# Nanobody mutations against a glycine cleavage system H protein

The target was the glycine cleavage system H protein from Chloroflexota.

Target sequence: MDPRELRYAESHEWVFEKDGIATVGITDFAAARLGDIVFLELVSVGSKVKQFEKLGELESVKAVAVIFSPLSGEVVAVNEALKEEPDLVRKDPFGESWLVKLTADDVSELNNLMSFQEYQEFISRQEG

Starting nanobody, numbered sequentially along the chain: EVQLVESGGGLVQAGGSLRLSCVASGITSGDYAMAWYRQPPGNERDWVATIMRRSTVYADSVKGRFTVSRDNAKNTLYLQMNSLEPEDTATYYCWDYFFFIWGQGTLVTVSS

The predicted pose of the binder on its target:
Amino acid sequence: MDPRELRYAESHEWVFEKDGIATVGITDFAAARLGDIVFLELVSVGSKVKQFEKLGELESVKAVAVIFSPLSGEVVAVNEALKEEPDLVRKDPFGESWLVKLTADDVSELNNLMSFQEYQEFISRQEG
Amino acid sequence: EVQLVESGGGLVQAGGSLRLSCVASGITSGDYAMAWYRQPPGNERDWVATIMRRSTVYADSVKGRFTVSRDNAKNTLYLQMNSLEPEDTATYYCWDYFFFIWGQGTLVTVSS
């Protein structure tokens, strides 16, 4: 995934929407701060979520972080590779470590999310 | 150094109300996503609510009873808890999505 084509939530999820299907993951920024990921729990295929509702949890040695959906929709796929290798989330956050795919019930919800440039500015604000 | 300090916990009877505060120090600006979690005795830490710039999201178990708010001028996050039940007994923690840090927690005990 090209990070410049993604939309971003304040809770550090990214989304790529194409043809009514949204692919969701977490950013490299969040993955780096969480450290080694030891456990991942995601909602099941068929689950319906609203924008910013819970999709799952990531557990690392440092923290538990809730994953929120960047768009409203129904989960149509869960990345099974992460069951075997949860730390792929940290190693390839924009590639093979997508978390879920869901239908995009309302693509206008993308307007509630940040562009790549806005997200880069958001995460850099404390750098002074 | 950034720190989060929760306060306002205590003993309260079922049906009562309590307001928790989480003060963030060492932050130069603070319009980040923040959350409340809770850890019931002998259990794992559970998500309670998250506040973002444009939305606030609650766990189903607390919807309609708990309200999150914040005062960015004071770098303070609040959790107003109403209609408390014994099942709400837990240590409550705030969480900062930008710094990925926890507070020390404040204990809420709800007696029947």

All structures and binding effects described here were predicted by computation, not measured.

## CDR3 and neighbouring CDR1

The first variant was F99Q, in the binder's CDR3, where the phenylalanine rested against Q126 in the target's C-terminal helix. Incorporating it was predicted to reduce affinity relative to the starting design. No reliable pose emerged, so the cause remained uncertain.

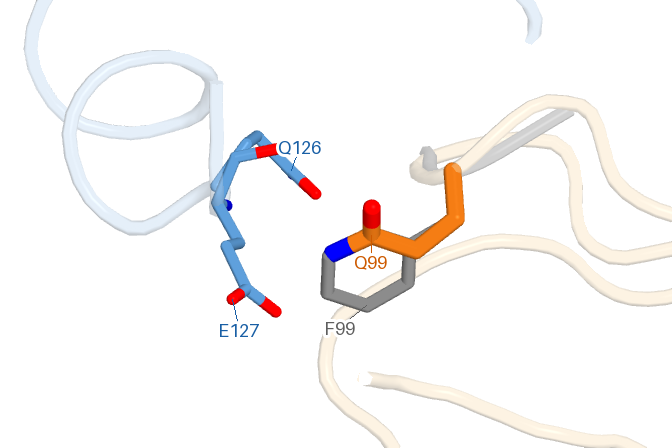
F99Q near target Q126 and E127, with the old side chain gray, the new one orange and target residues blue. Each close-up shows one of several predicted models, with close polar atoms joined by dashes; the discussion ignores those that don't recur across predictions.

A33Y enlarged a CDR1 alanine that only grazed target E10. Predicted binding after this mutation was weaker. The variant could not be placed with confidence, perhaps because the space beside the E10 loop was too tight for a ring.

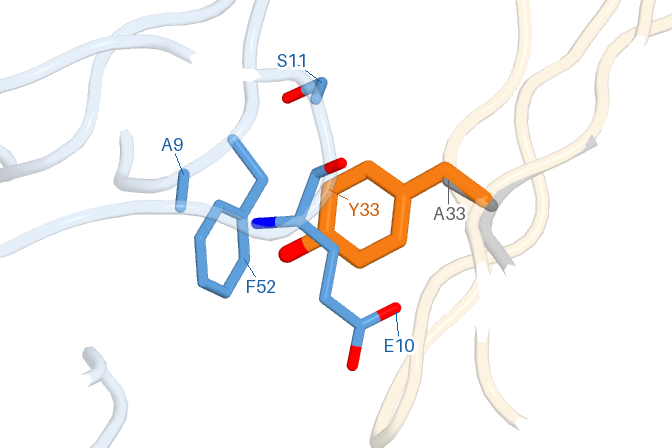
A33Y laid onto the earlier design's pose, with target A9, E10, S11 and F52.

Y97I replaced a CDR3 tyrosine that packed against target S11 and F68 and hydrogen-bonded through its backbone to H12. Computed affinity turned out lower, again without a trustworthy pose. A β-branched side chain may have fitted poorly where the flat ring had lain.

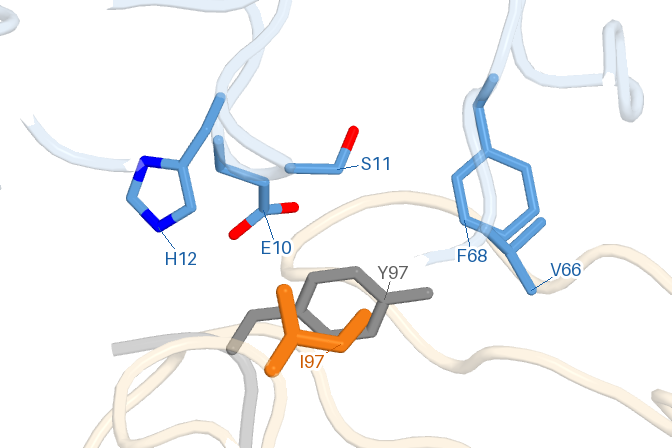
Y97I with target E10, S11, H12, V66 and F68.

F98L changed the next CDR3 residue, which touched target F29, I123 and Q126. The binder was now predicted to bind far more readily, and this variant became the running best. The leucine gave up F29 and lay along the C-terminal helix against F122, I123, R125 and Q126, while binder Y97 lost its contact with F68. The smaller, more flexible hydrophobic side chain probably fitted that helix more closely.

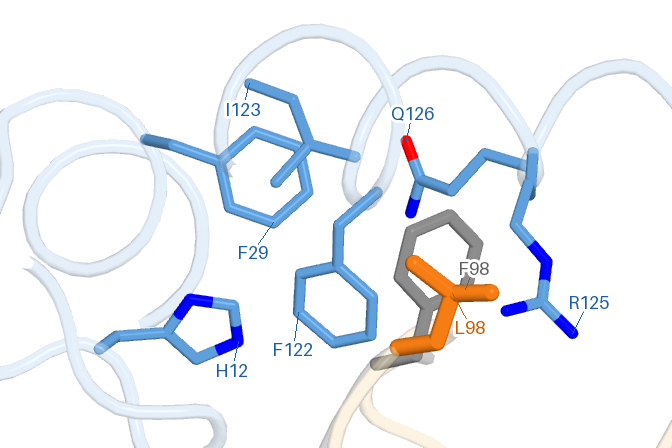
F98L with target H12, F29, F122, I123, R125 and Q126.

Y97I was then tried on the F98L background, where the tyrosine still contacted target S11 and H12. Incorporating it was predicted to reduce affinity sharply, and the pose became uncertain. The tyrosine evidently mattered even without its F68 contact.

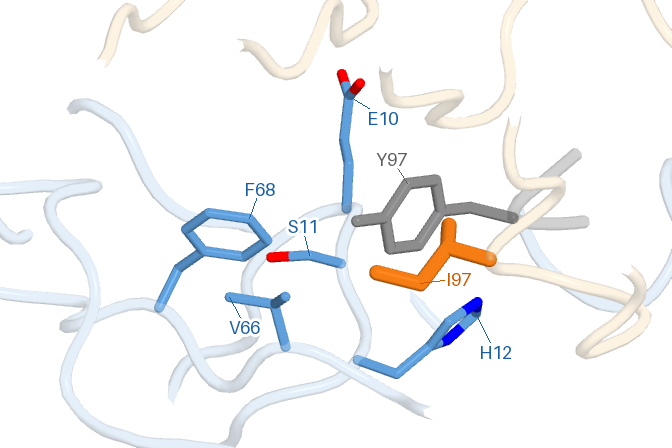
Y97I with target E10, S11, H12, V66 and F68.

## CDR2 and the E10 and F52 loops

M52F/Y97I combined that mutation, at the tyrosine beside target S11 and H12, with one at a CDR2 methionine that packed on target F52. Modelled binding after the pair was much weaker. The new phenylalanine reached target F52 and F68, but I97 kept only S11 and lost the backbone hydrogen bond to H12. The binder's framework gained contacts with target K54 and V66, while its CDRs lost others with E10, F52 and N112. Given its showing alone, Y97I was the likelier cause.

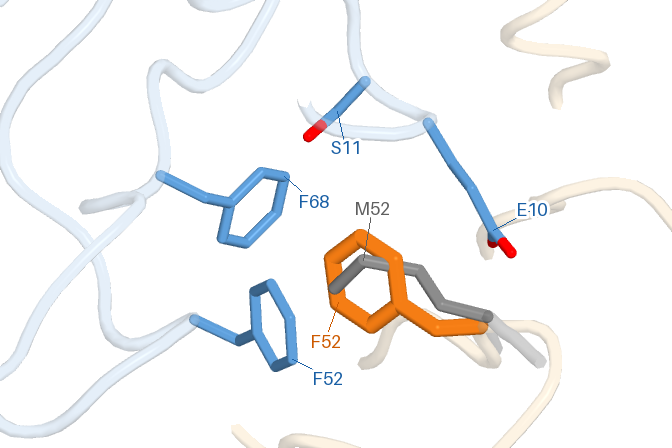
M52F with target E10, S11, F52 and F68.

Y32H/R54G altered a CDR1 tyrosine lying against target F122 and a CDR2 arginine hydrogen-bonded to target N112. Predicted affinity turned out essentially unchanged, so F98L remained the running best. The histidine kept the F122 contact, while the glycine made no lasting contact. Binder W47 gained target K54, and binder A33 lost its backbone hydrogen bond to E10. The N112 interaction seemed dispensable, although the changes might have offset each other.

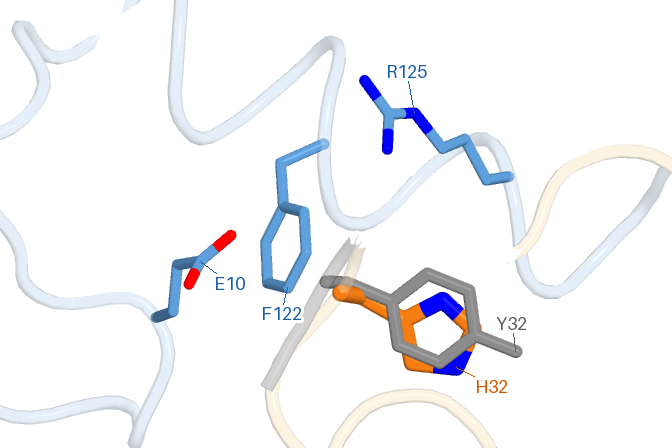
Y32H with target E10, F122 and R125.

M52F/F99T replaced the methionine on target F52 and the CDR3 phenylalanine on target Q126. With both in place, the binder was expected to bind more readily, and they joined F98L in the running best. The ring at binder position 52 packed against target E10, S11, F52 and F68, whereas T99 only brushed Q126 and binder R54 left N112. A ring bridging two target loops and a strand was an attractive explanation, but neither mutation was tested alone. The pair did suggest that position 99 need not be aromatic.

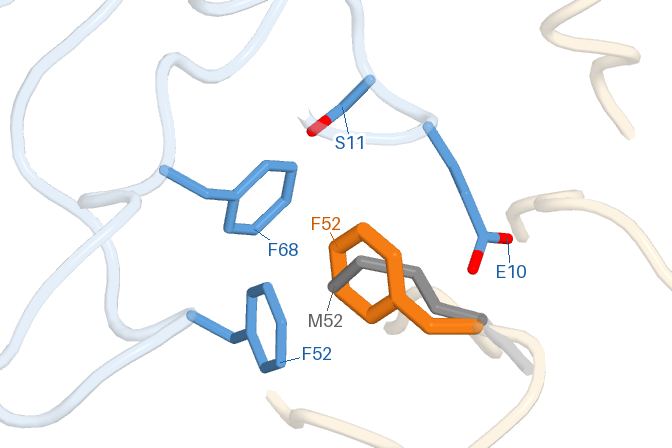
M52F with target E10, S11, F52 and F68.

R53T removed a CDR2 arginine that engaged target E10 through packing, a backbone hydrogen bond and a salt bridge. Incorporating it was predicted to lower affinity. The threonine kept the packing and backbone bond and added another hydrogen bond, but the salt bridge disappeared, as did binder A33's packing on E10. A neutral hydroxyl was apparently no substitute for a positive charge beside this glutamate.

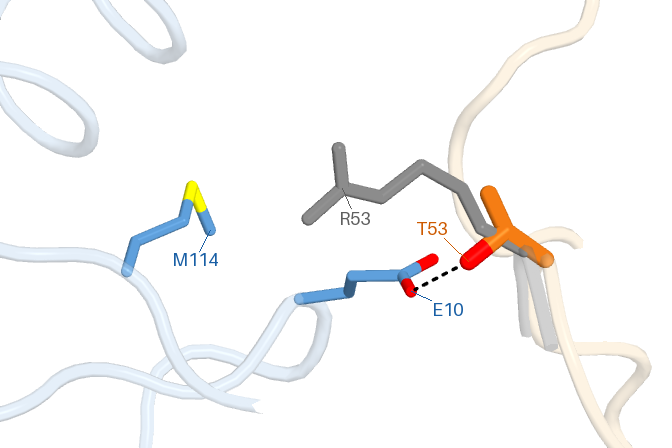
R53T with target E10 and M114.

D31S changed a CDR1 aspartate that made only glancing contact with target E10. Computed binding afterwards was weaker. The serine just grazed target R125, and E10 lost both its salt bridge to binder R53 and its hydrogen bond to the backbone of binder A33. The aspartate may have acted indirectly, holding those neighbours in position.

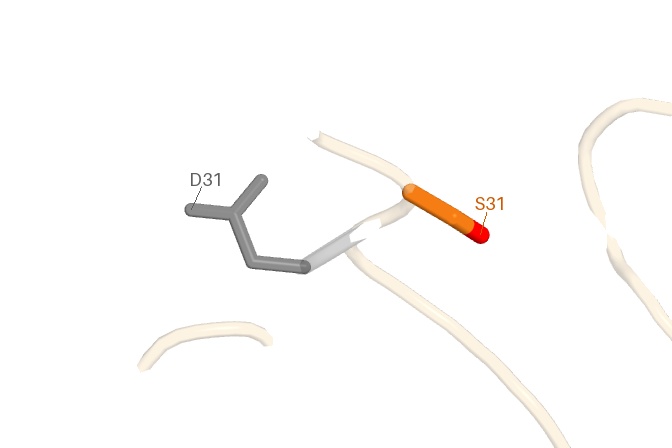
D31S, with no target residue close enough to be drawn.

## The two helices and the surrounding loops

F100E put a carboxylate in place of the CDR3 ring that packed against target H12 and the helical residues F29, A30, R33 and L34. Predicted affinity turned out far lower, and no dependable pose was found. Even with target R33 nearby, this largely hydrophobic patch probably could not compensate for burying a charge.

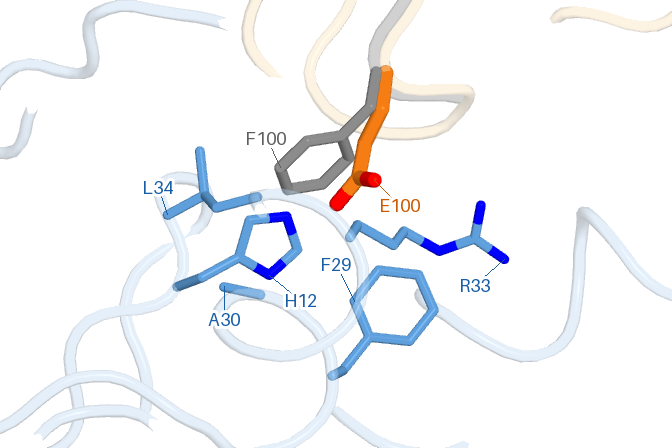
F100E laid onto the earlier design's pose, with target H12, F29, A30, R33 and L34.

A33L/R54F changed the alanine that now packed on target E10 and hydrogen-bonded to it through the backbone, plus the arginine that skimmed target N111 and N112. The binder was predicted to bind far less readily and had no convincing pose. Crowding at position 33 would agree with A33Y, but a contribution from R54F could not be excluded.

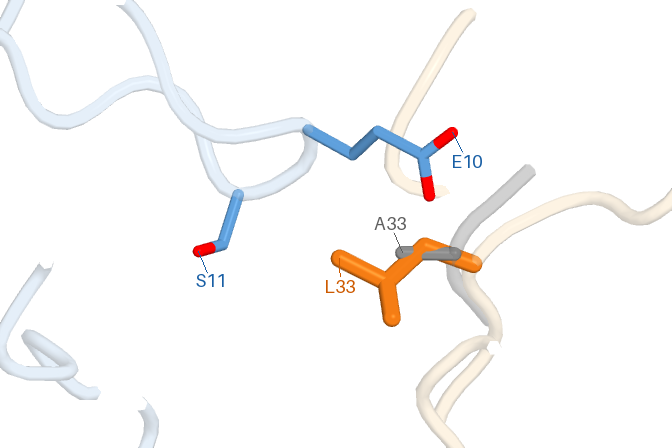
A33L with target E10 and S11.

L98I swapped the leucine lying on target F122, I123, R125 and Q126 for its isomer. Incorporating it reduced the predicted affinity. The isoleucine retained only F122 and Q126. Binder R53 also came close to the like charge of target R125, binder A33 lost its hydrogen bond to E10, and the two F52 rings parted. Branching nearer the backbone seemed to spoil the fit, so shape mattered as well as hydrophobicity.

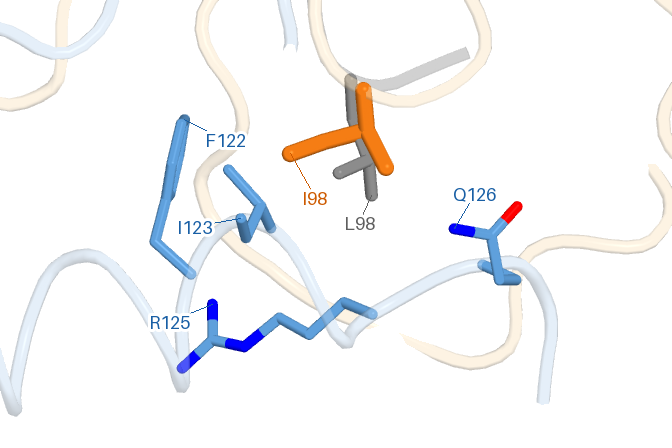
L98I with target F122, I123, R125 and Q126.

V57T gave a hydroxyl to a CDR2 position where valine packed against target F52 and F68. Modelled binding after this mutation was stronger, and it was carried into the running best. The threonine preserved both contacts and added a hydrogen bond to the backbone of target F52. Being nearly the same shape as valine, it probably gained that bond at little cost in packing.

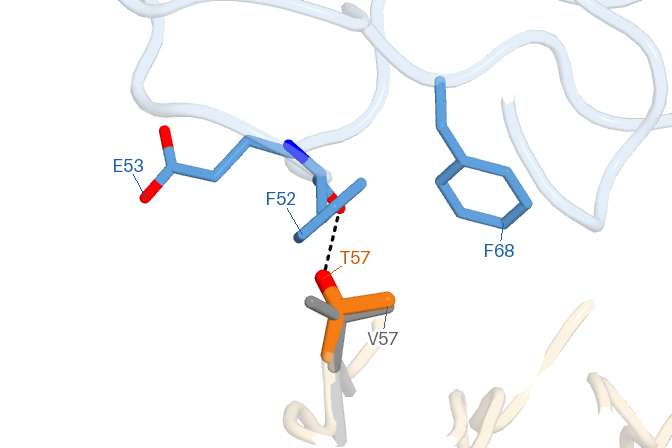
V57T with target F52, E53 and F68.

Y97R introduced a long, charged side chain at the tyrosine that packed on target S11 and made the backbone bond to H12. Computed affinity turned out much lower, with no reliable pose. Arginine could in principle make the same backbone bond, so the loss suggested that the tyrosine side chain helped seat CDR3.

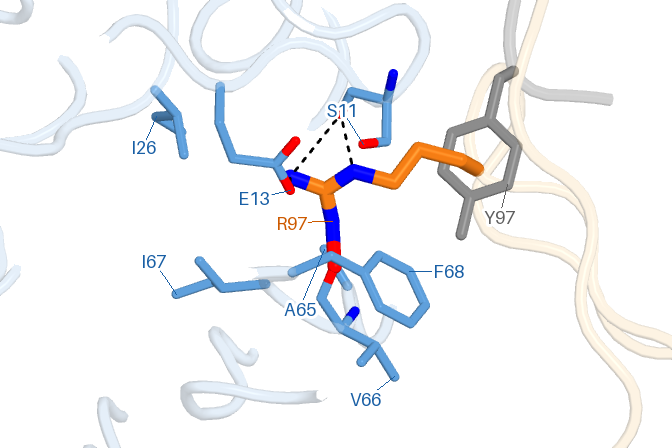
Y97R with target S11, E13, I26, A65, V66, I67 and F68.

S29L replaced a CDR1 serine whose backbone hydrogen-bonded to target R125. The binder was now expected to bind less readily. The leucine made no persistent contact, binder Y32 lost its packing on target E10 and M114, and binder R53 lost its packing on E10. The bulkier residue may have shifted CDR1 away from the target.

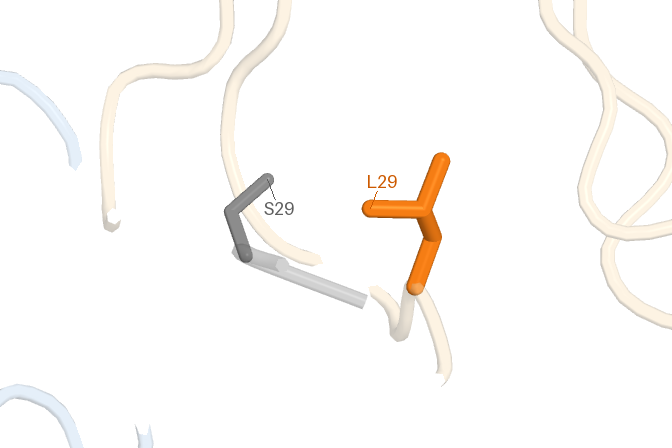
S29L, with the old binder laid onto the new pose and no target residue close enough to be drawn.

Y32H/Y97R changed two tyrosines, the first by now touching target E10, M114, F122 and R125, the second S11 and H12. Incorporating the pair was predicted to cut affinity steeply, and the complex could not be modelled confidently. Y97R alone had already caused a large loss, so this said little about the histidine.

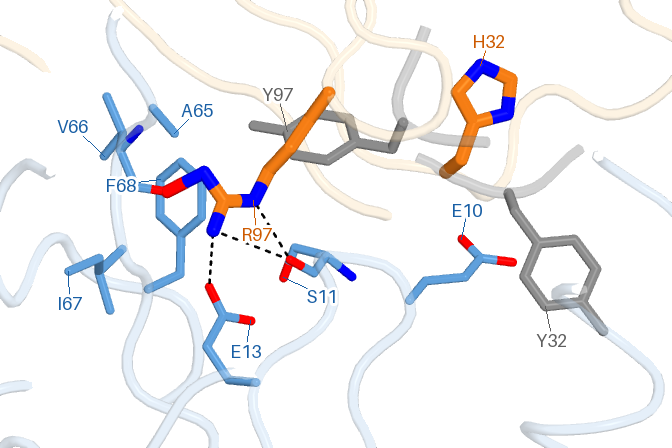
Y97R and Y32H with target E10, S11, E13, A65, V66, I67 and F68.

F100K placed a positive charge where the ring met target H12, F29, A30, R33 and L34. Predicted binding afterwards was far weaker, and the pose was unresolved. Repulsion from target R33 was possible, but since glutamate had fared similarly, loss of hydrophobic packing was the simpler explanation.

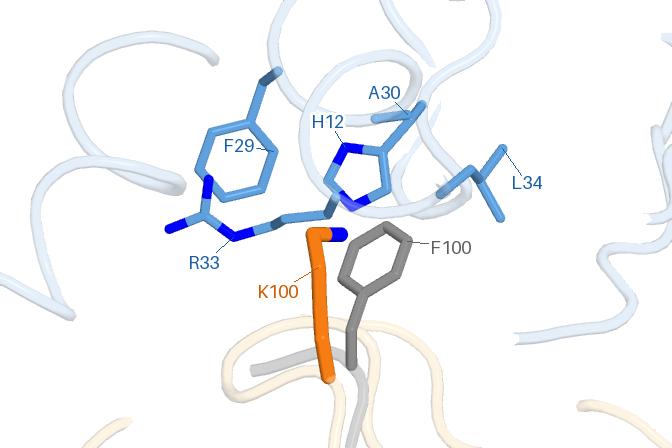
F100K laid onto the earlier design's pose, with target H12, F29, A30, R33 and L34.

Y97F/L98Y removed the hydroxyl from the tyrosine beside target S11 and H12 and put a ring in place of the leucine on the C-terminal helix. Modelled affinity turned out far lower. F97 kept both contacts and added target F68, whereas Y98 touched only F29 and Q126, much like the original phenylalanine. The binder gained packing on target A63, V66 and Q126, but CDR1 lost the R125 hydrogen bond and Y32's contacts with E10 and M114. Position 98 was the likelier source of the loss, though the mutations were not separated.

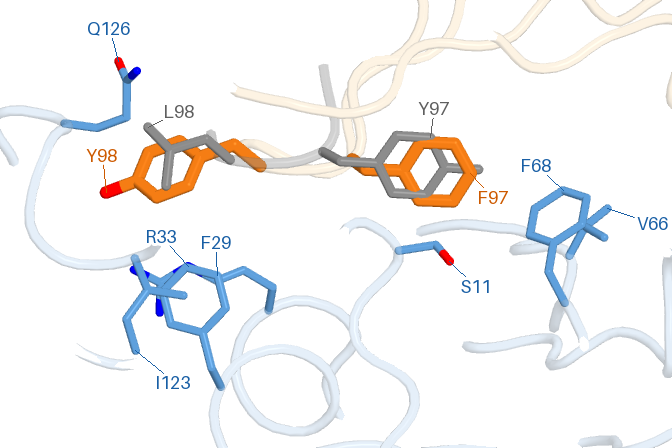
L98Y and Y97F with target S11, F29, R33, V66, F68, I123 and Q126.

## The whole interface

The best design carried M52F/V57T/F98L/F99T. It had a confidently modelled interface and was predicted to bind far better than the starting nanobody.

Final sequence: EVQLVESGGGLVQAGGSLRLSCVASGITSGDYAMAWYRQPPGNERDWVATIFRRSTTYADSVKGRFTVSRDNAKNTLYLQMNSLEPEDTATYYCWDYLTFIWGQGTLVTVSS

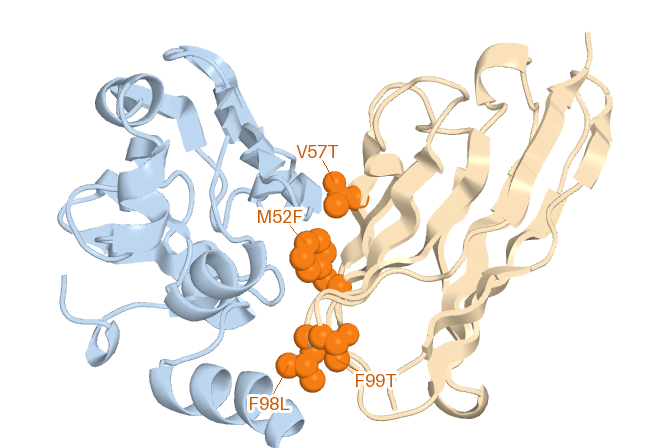
The final complex, with the target pale blue, the binder pale orange and side chains that differ from the start as orange spheres.

For this target, the predictions favored three CDR3 anchors: tyrosine at 97 beside target S11 and H12, leucine at 98 along the F122–Q126 helix, and phenylalanine at 100 on the patch around target F29 and L34. Over target F52 and F68, where framework W47 also contributed, they favored a threonine at binder 57 that could both pack and hydrogen-bond. Phenylalanine at binder 52 was favored too, though only shown to help together with T99. Target E10 was best served by arginine at binder 53 and a small alanine at 33, with binder S29 and D31 left in place.

The predictions argued against charge at binder 100, isoleucine or arginine at 97, β-branching or rings at 98, bulk at 29 or 33, and loss of the salt bridge to target E10.